# Mutating a nanobody against ribonuclease H

A tyrosine on a strand of ribonuclease H from Bacillota marks the site we are studying, with a run of backbone and several helix-borne glutamates nearby. Our binder is a nanobody of 123 residues.

Target sequence: MIEVYTDAAASGDPGPSAAGVIIKQGATLIEHSFYLNERNNHEAEFLAVIKALEVCREDFPDEIISIRSDAKIVIDTIEKGYTKNEKFSPLLTTIQDLEENFPYVFYKWVPEKQNKNADRVARAALLKHTKLR

Starting nanobody: QVQLQESGGGLVQPGGSLRLSCAASGFTFSRYIMSWVRQAPGEGREWVSDITRDGKFTFYADSVKGRFTIARDNVKNTLYLLMDSLKSDDTAVYYCARVRGLSGGSVDRIDHWGQGTQVTVSS

Backbone model:
Amino acid sequence: MIEVYTDAAASGDPGPSAAGVIIKQGATLIEHSFYLNERNNHEAEFLAVIKALEVCREDFPDEIISIRSDAKIVIDTIEKGYTKNEKFSPLLTTIQDLEENFPYVFYKWVPEKQNKNADRVARAALLKHTKLR
Amino acid sequence: QVQLQESGGGLVQPGGSLRLSCAASGFTFSRYIMSWVRQAPGEGREWVSDITRDGKFTFYADSVKGRFTIARDNVKNTLYLLMDSLKSDDTAVYYCARVRGLSGGSVDRIDHWGQGTQVTVSS
């Protein structure tokens, strides 16, 4: 089982946004970060999950994936499997398509205090991209 | 057209065992993650266990881990729940359920439910 922590950071809502992805592999943490362009905060959290699944598709195909996020609305929406929100619907469809690369995916909500590494990586990526302001 | 029919429930003493079965029809059984869910009197539905499409991986709620075993037979289109070391807290209606997609561990992902079978653990 591959444990993955995701978080998004933003400067405004909407605003410049970035994702942090932490893959836990035994005692090793593998860090990924992504600039997400201008997003509202919930979109950024969905995109962080998408980036995590894309990394896992490349590096851990056919593995059981456990995605952890502190964004409760995102976890609840993914677990329901559908939404009427027009901004979330295409993101949810993308997540469901990515799930086909794995035998099973867990989605777990975690408190922010248990997601500090993903938060740090997301904020660092945001600062790096916006540093020249 | 999707049909899920549970059987094997009954009255059992604490520490006893039961084997639940679920006959599936009206869909390609081997293409779906399958689940067991239970509902105790006056309570919400509680996810119990999932099994992957080929049966290679199984997942359990903490409350049943080590006591329950989920299994499937994709030739006979049948889902099973072997329940050992039963406790009074296991008293519930048990539902066979089909999972929408490849993400589970919750009742929110279930798109079809069986009728349920009663399990009562009482001395």

That tyrosine is the target's Tyr104, and all three binder loops, CDR1 to CDR3, reach it. Numbering runs sequentially along each chain, not by an antibody scheme. Every structure and every change in binding here is computed, not measured. Each step mutates the best design so far, which we call the reference.

1. The binder's Thr52, in CDR2, rests against the target's Pro103 and Tyr104, while Arg100, in CDR3, touches the target's Gly81 and hydrogen-bonds to the backbone of Lys80. Is T52W/R100F an improvement or a regression? Result: A predicted regression. The variant finds no reliable binding position. Bulky rings may fit poorly here, but we cannot say which mutation is responsible.

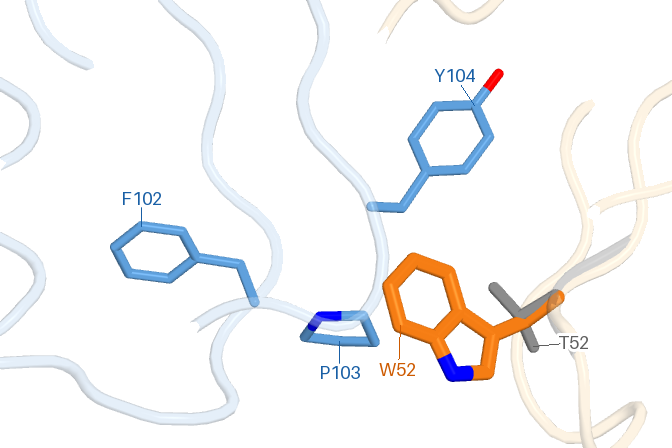
T52W overlaid on the reference pose near target Pro103 and Tyr104, with the old side chain gray, the new one orange and target residues blue. Only one of the repeated predictions is pictured each time, with dashes for its possible hydrogen bonds; the description keeps to bonds found in a majority of the models.

2. Asp50, in the binder's CDR2, lies against the target's Tyr104 and hydrogen-bonds to it. What does D50V do to binding? Result: Predicted binding becomes weaker. No dependable complex emerges. Valine's side chain cannot hydrogen-bond, so the tyrosine probably loses a polar partner.

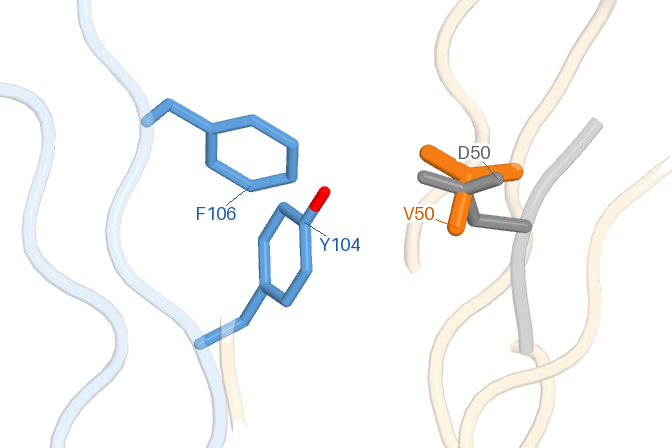
D50V beside target Tyr104 and Phe106.

3. The binder's Arg53, also in CDR2, only grazes the target's Glu100 and Phe102. Could R53Y boost binding? Result: No, it is expected to reduce it. The binder's placement becomes uncertain. Such light contact explains little, though a positive charge may help near glutamate even at a distance.

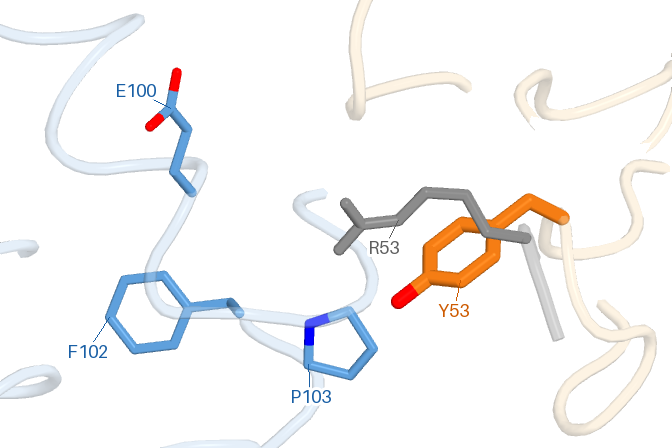
R53Y near target Glu100, Phe102 and Pro103.

4. The binder hydrogen-bonds to the target's Tyr104 through Asp50 and through the backbone of Gly105 in CDR3. After D50Y/G105Y, does it hold more or less tightly? Result: Less tightly, the prediction suggests. There is no trustworthy pose to inspect. The added rings may crowd the target's tyrosine, though their effects cannot be separated.

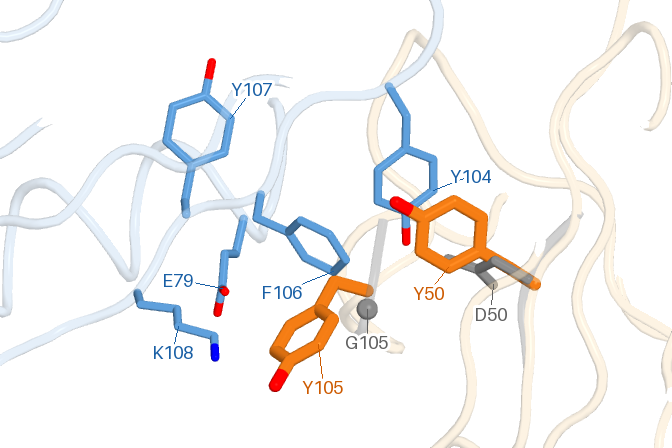
D50Y/G105Y overlaid on the reference pose, with target Glu79, Tyr104 and Phe106.

5. Consider again the binder's Asp50, hydrogen-bonded to the target's Tyr104. Does D50L improve on the reference or fall behind it? Result: It falls behind in predicted binding. The variant has no convincing fit. Leucine branches much as aspartate does, which suggests that shape without polarity is not enough.

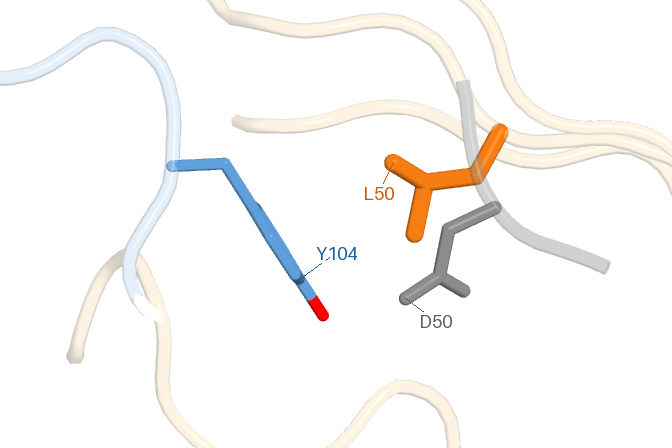
D50L next to target Tyr104.

6. In CDR3, Leu102 leans on the target's Glu99 and Glu100 and pairs backbone to backbone with its Val105. The binder's Gly104 brushes the target's Tyr104 and Val105. What follows from L102W/G104L? Result: Modelled binding weakens. No clear arrangement is found. Backbone pairing needs a close approach, which either larger side chain could obstruct.

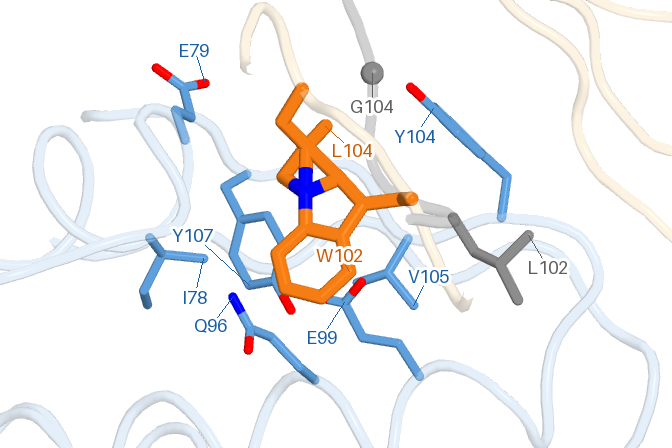
L102W/G104L among target Glu99, Tyr104, Val105 and Tyr107.

7. Arg31, in CDR1, has no lasting contact with the target. Ser103, in CDR3, hydrogen-bonds to the target's Val105 backbone and touches its Tyr107. Could R31G/S103A strengthen binding? Result: Yes, it is predicted to, and this variant becomes the reference. Ala103 sits against Val105 and Tyr107, and the binder's Gly104 gains a backbone hydrogen bond with Val105. Meanwhile binder Phe59 leaves target Phe106, and binder Leu102 leaves target Glu99. Better backbone pairing may explain the gain, but neither mutation is tested alone.

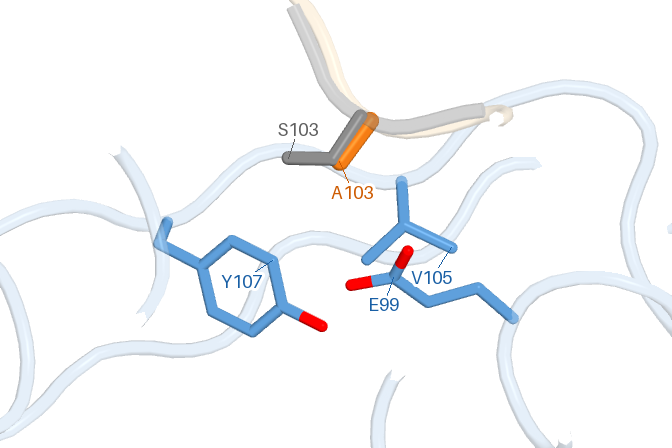
S103A with target Glu99, Val105 and Tyr107.

8. Phe57, in CDR2, lies on the target's Ile64 and Pro103. After F57Y, is the binder's hold tighter or looser? Result: Apparently neither; computed binding looks unchanged, and the reference keeps phenylalanine. Tyrosine touches the same residues, so its hydroxyl seems to add little to the ring's nonpolar contact.

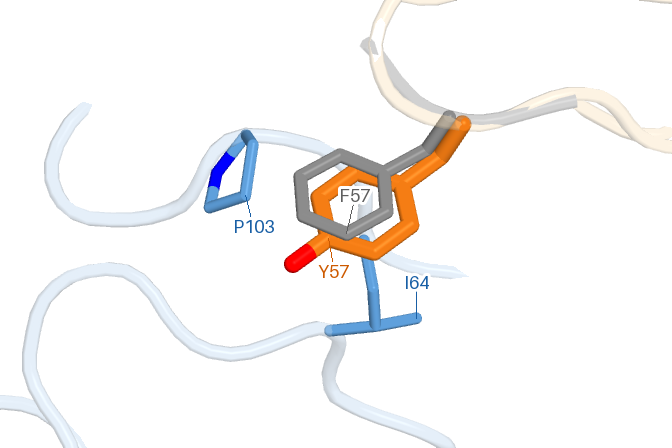
F57Y against target Ile64 and Pro103.

9. Ser106, in CDR3, just reaches the target's Glu79. Is S106E an advance or a setback? Result: A predicted setback. Glu106 now presses against Glu79. Binder Phe59 and Leu102 recover their contacts with target Phe106 and Glu99, and binder Asp108 no longer holds its charge close to Glu79. Repulsion between the newly adjacent glutamates plausibly outweighs these benefits.

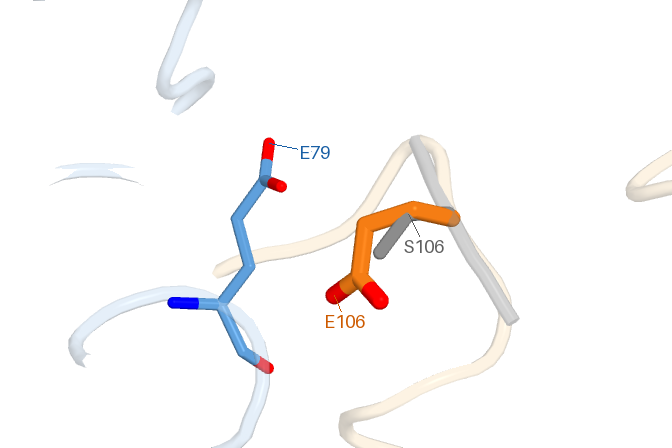
S106E beside target Glu79.

10. The binder's Leu102 now touches the target's Glu100 and keeps its backbone bond with Val105. What consequence does L102V have? Result: Predicted binding becomes much stronger, and this is the new reference. Val102 retains that bond and nestles against the target's Glu99, Glu100 and Pro103. Binder Arg53 gains a salt bridge to Glu100, while binder Asp108 and Arg109 settle against target Lys80 and Gly81, respectively. The binder gives up contacts from Phe57 to Pro103, Arg100 to Lys80 and Ala103 to Tyr107. Compact, beta-branched valine favors an extended backbone and probably seats the loop more snugly.

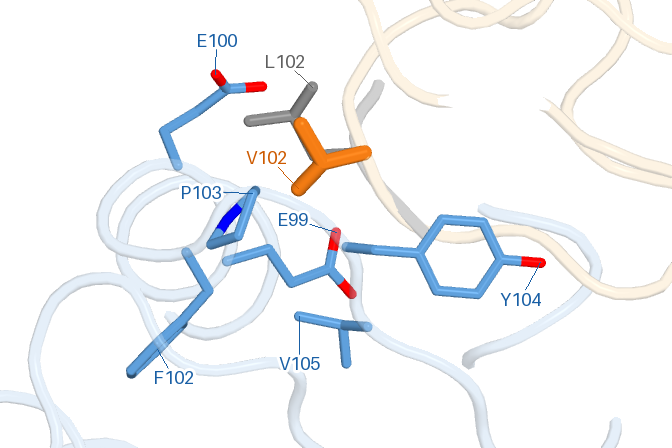
L102V with target Glu99, Glu100, Pro103 and Val105.

11. In this reference, the binder's Asp50 still hydrogen-bonds to the target's Tyr104. Could D50L boost binding in the new setting? Result: No, it is expected to reduce binding sharply. The variant cannot be placed with confidence. The reseated CDR3 apparently does not make up for the missing polar contact.

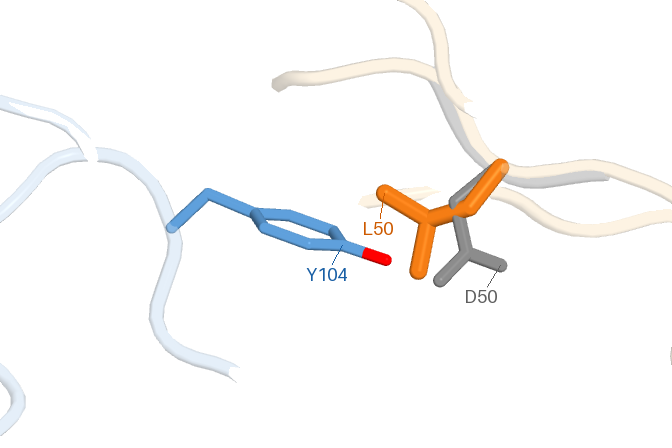
D50L overlaid on the reference pose at target Tyr104.

12. The binder's Ala103 now only skims the target's Glu99, Val105 and Tyr107. Arg109, in CDR3, hydrogen-bonds to the target's backbone at Ile78 and Glu79, touches Gly81 and forms a salt bridge with Glu99. After A103S/R109N, is binding firmer or looser? Result: Far looser, as modelled. The binder adopts a different pose, with Ser103 grazing the target's Thr83 and Ser89, and Asn109 making no stable contact. Short, neutral asparagine probably cannot replace arginine as an anchor, although serine may contribute to the loss.

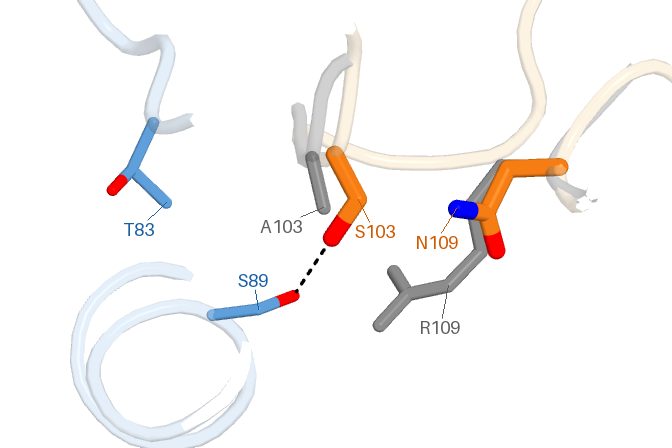
A103S/R109N with the reference binder overlaid on the variant's pose, near target Thr83 and Ser89.

13. The binder's Gly104 pairs with the target's Val105 backbone, while its Arg109 holds the target's Ile78, Glu79 and Glu99. Is G104D/R109G an improvement or a regression? Result: A large predicted regression. No credible pose remains. Adding an acid while removing a base probably suits this acidic surface badly, and aspartate may also lack room.

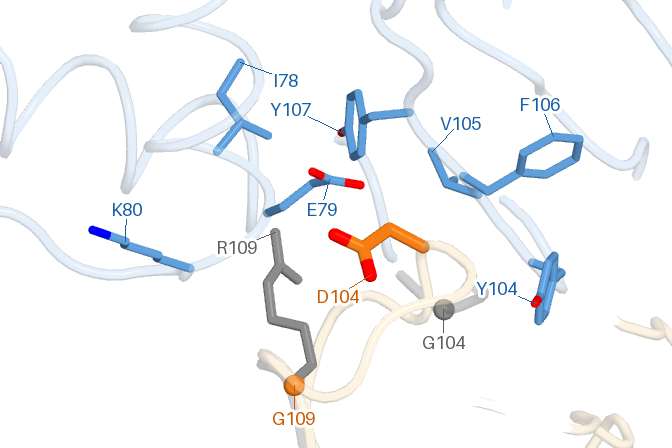
G104D/R109G overlaid on the reference pose, with target Ile78, Glu79, Tyr104 and Val105.

14. The binder's Arg53 forms a salt bridge with the target's Glu100, and its Gly104 bonds to the target's Val105 backbone. How does R53K/G104F affect binding? Result: Computed binding becomes much weaker. The complex is too uncertain to read. Lysine keeps the charge, so the ring replacing glycine is the likelier culprit, though this step cannot establish that.

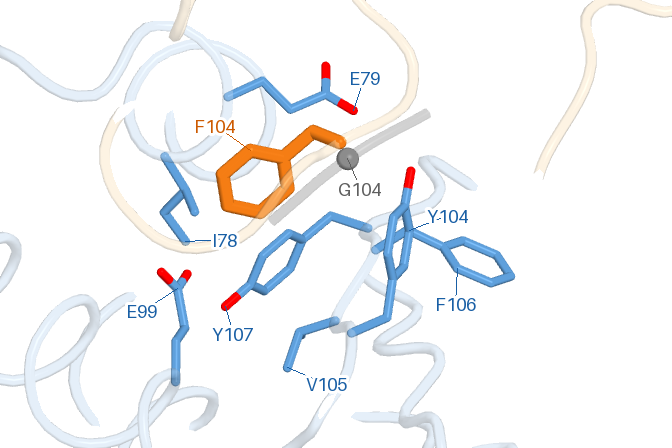
G104F near target Glu99, Tyr104, Val105 and Tyr107.

15. The binder's Val102 fits against the target's Glu99, Glu100 and Pro103, and its Arg109 links Glu99 with the target backbone at Ile78 and Glu79. Could V102A/R109N tighten binding? Result: No, a steep drop is predicted. The variant has no well-defined position. Both side chains are shortened, so lost packing, lost charge or both may be responsible.

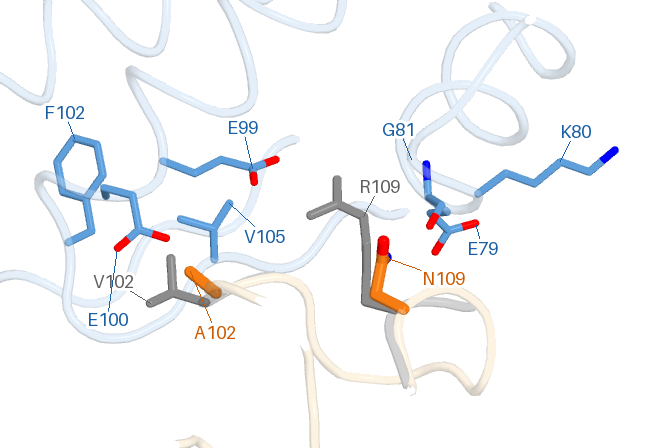
V102A/R109N overlaid on the reference pose, with target Glu79, Glu99, Glu100 and Val105.

16. The binder's Asp50 bonds to the target's Tyr104, and Gly101, in CDR3, scarcely meets the target's Glu100. After D50E/G101I, does the nanobody bind more or less strongly? Result: Much less strongly, by prediction. No reliable geometry emerges. Glutamate keeps the charge but may overreach the tyrosine, or isoleucine may strain the loop.

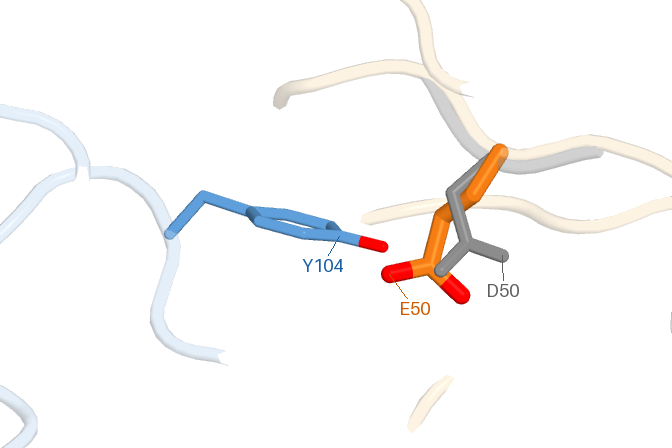
D50E overlaid on the reference pose beside target Tyr104.

17. The binder's Val102 contacts the target's Glu99, Glu100 and Pro103, while Ala103 next door lightly touches Glu99, Val105 and Tyr107. Is V102K/A103S a gain or a loss against the reference? Result: A predicted loss. Lys102 keeps valine's contacts and adds hydrogen bonds to the target backbone at Glu100 and Phe102. Ser103 bonds to the Val105 backbone and meets Tyr107, and CDR2 gains packing. However, binder Gly104 loses its pairing with Val105, and binder Asp108 leaves target Lys80. That pairing may be worth more than the additions.

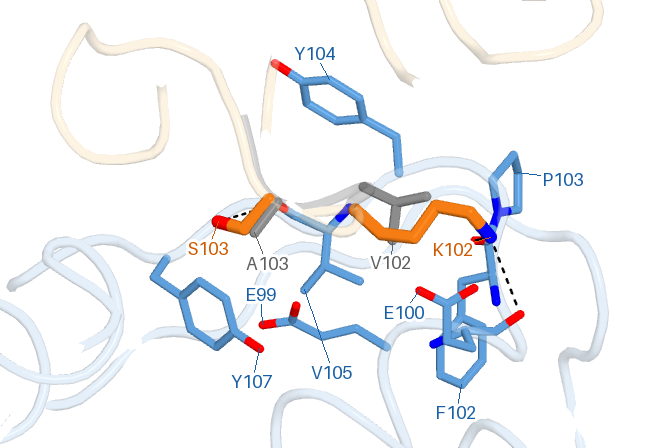
V102K/A103S with target Glu100, Phe102, Val105 and Tyr107.

18. The binder's Arg100 now has no persistent target contact, and its Gly101 only brushes the target's Glu100. What does R100S/G101H mean for binding? Result: It is predicted to become far weaker. Ser100 makes no steady contact, while His101 touches the target's Gln96 and hydrogen-bonds to Glu100. Binder Phe57, Phe59 and Ala103 gain packing, but Val102 leaves target Pro103, Asp108 stops resting on target Glu79, and Gly104 unpairs from target Val105. The mutations together seem to unseat CDR3.

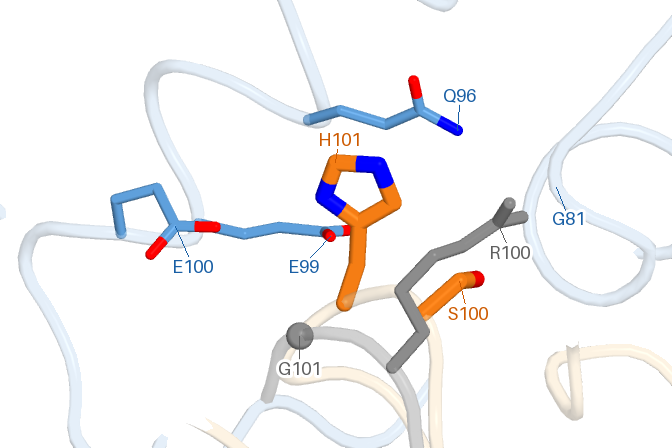
R100S/G101H near target Gly81, Gln96, Glu99 and Glu100.

The best design overall is R31G/S103A/L102V, built in steps 7 and 10. It is predicted to bind far better than the start, and its modelled interface is moderately confident.

Final nanobody: QVQLQESGGGLVQPGGSLRLSCAASGFTFSGYIMSWVRQAPGEGREWVSDITRDGKFTFYADSVKGRFTIARDNVKNTLYLLMDSLKSDDTAVYYCARVRGVAGGSVDRIDHWGQGTQVTVSS

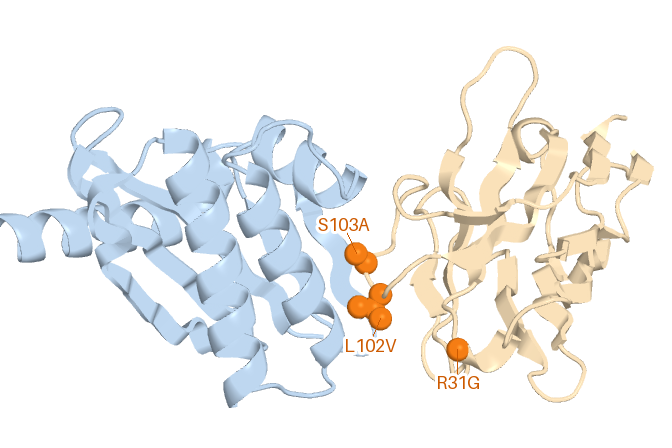
The whole final complex, with the target pale blue, the binder pale orange and the side chains that differ from the start as orange spheres.

So what does this target want? Around its Tyr104, the predictions favor a short polar partner, the binder's Asp50, supported by packing from Ile33, Thr52 and Phe59 and by the backbone of Gly105. Over the target's Ile64, phenylalanine and tyrosine serve about equally at binder position 57.

Along the target's Val105, they favor a compact CDR3 that pairs through its backbone, with valine at 102, alanine at 103 and glycine at 104. Of these, only valine's benefit is isolated. Facing the target's Glu100 and Glu99, they favor long, positive side chains, the binder's Arg53 and Arg109, although Arg109 is only ever changed alongside another residue.

The predictions argue against hydrophobic replacements for binder Asp50, tyrosine at 53 and glutamate at 106. On the less direct evidence of paired mutations, they also discourage replacing the binder's glycines at 101, 104 and 105 with larger residues, or buying extra side-chain contacts at the cost of backbone pairing.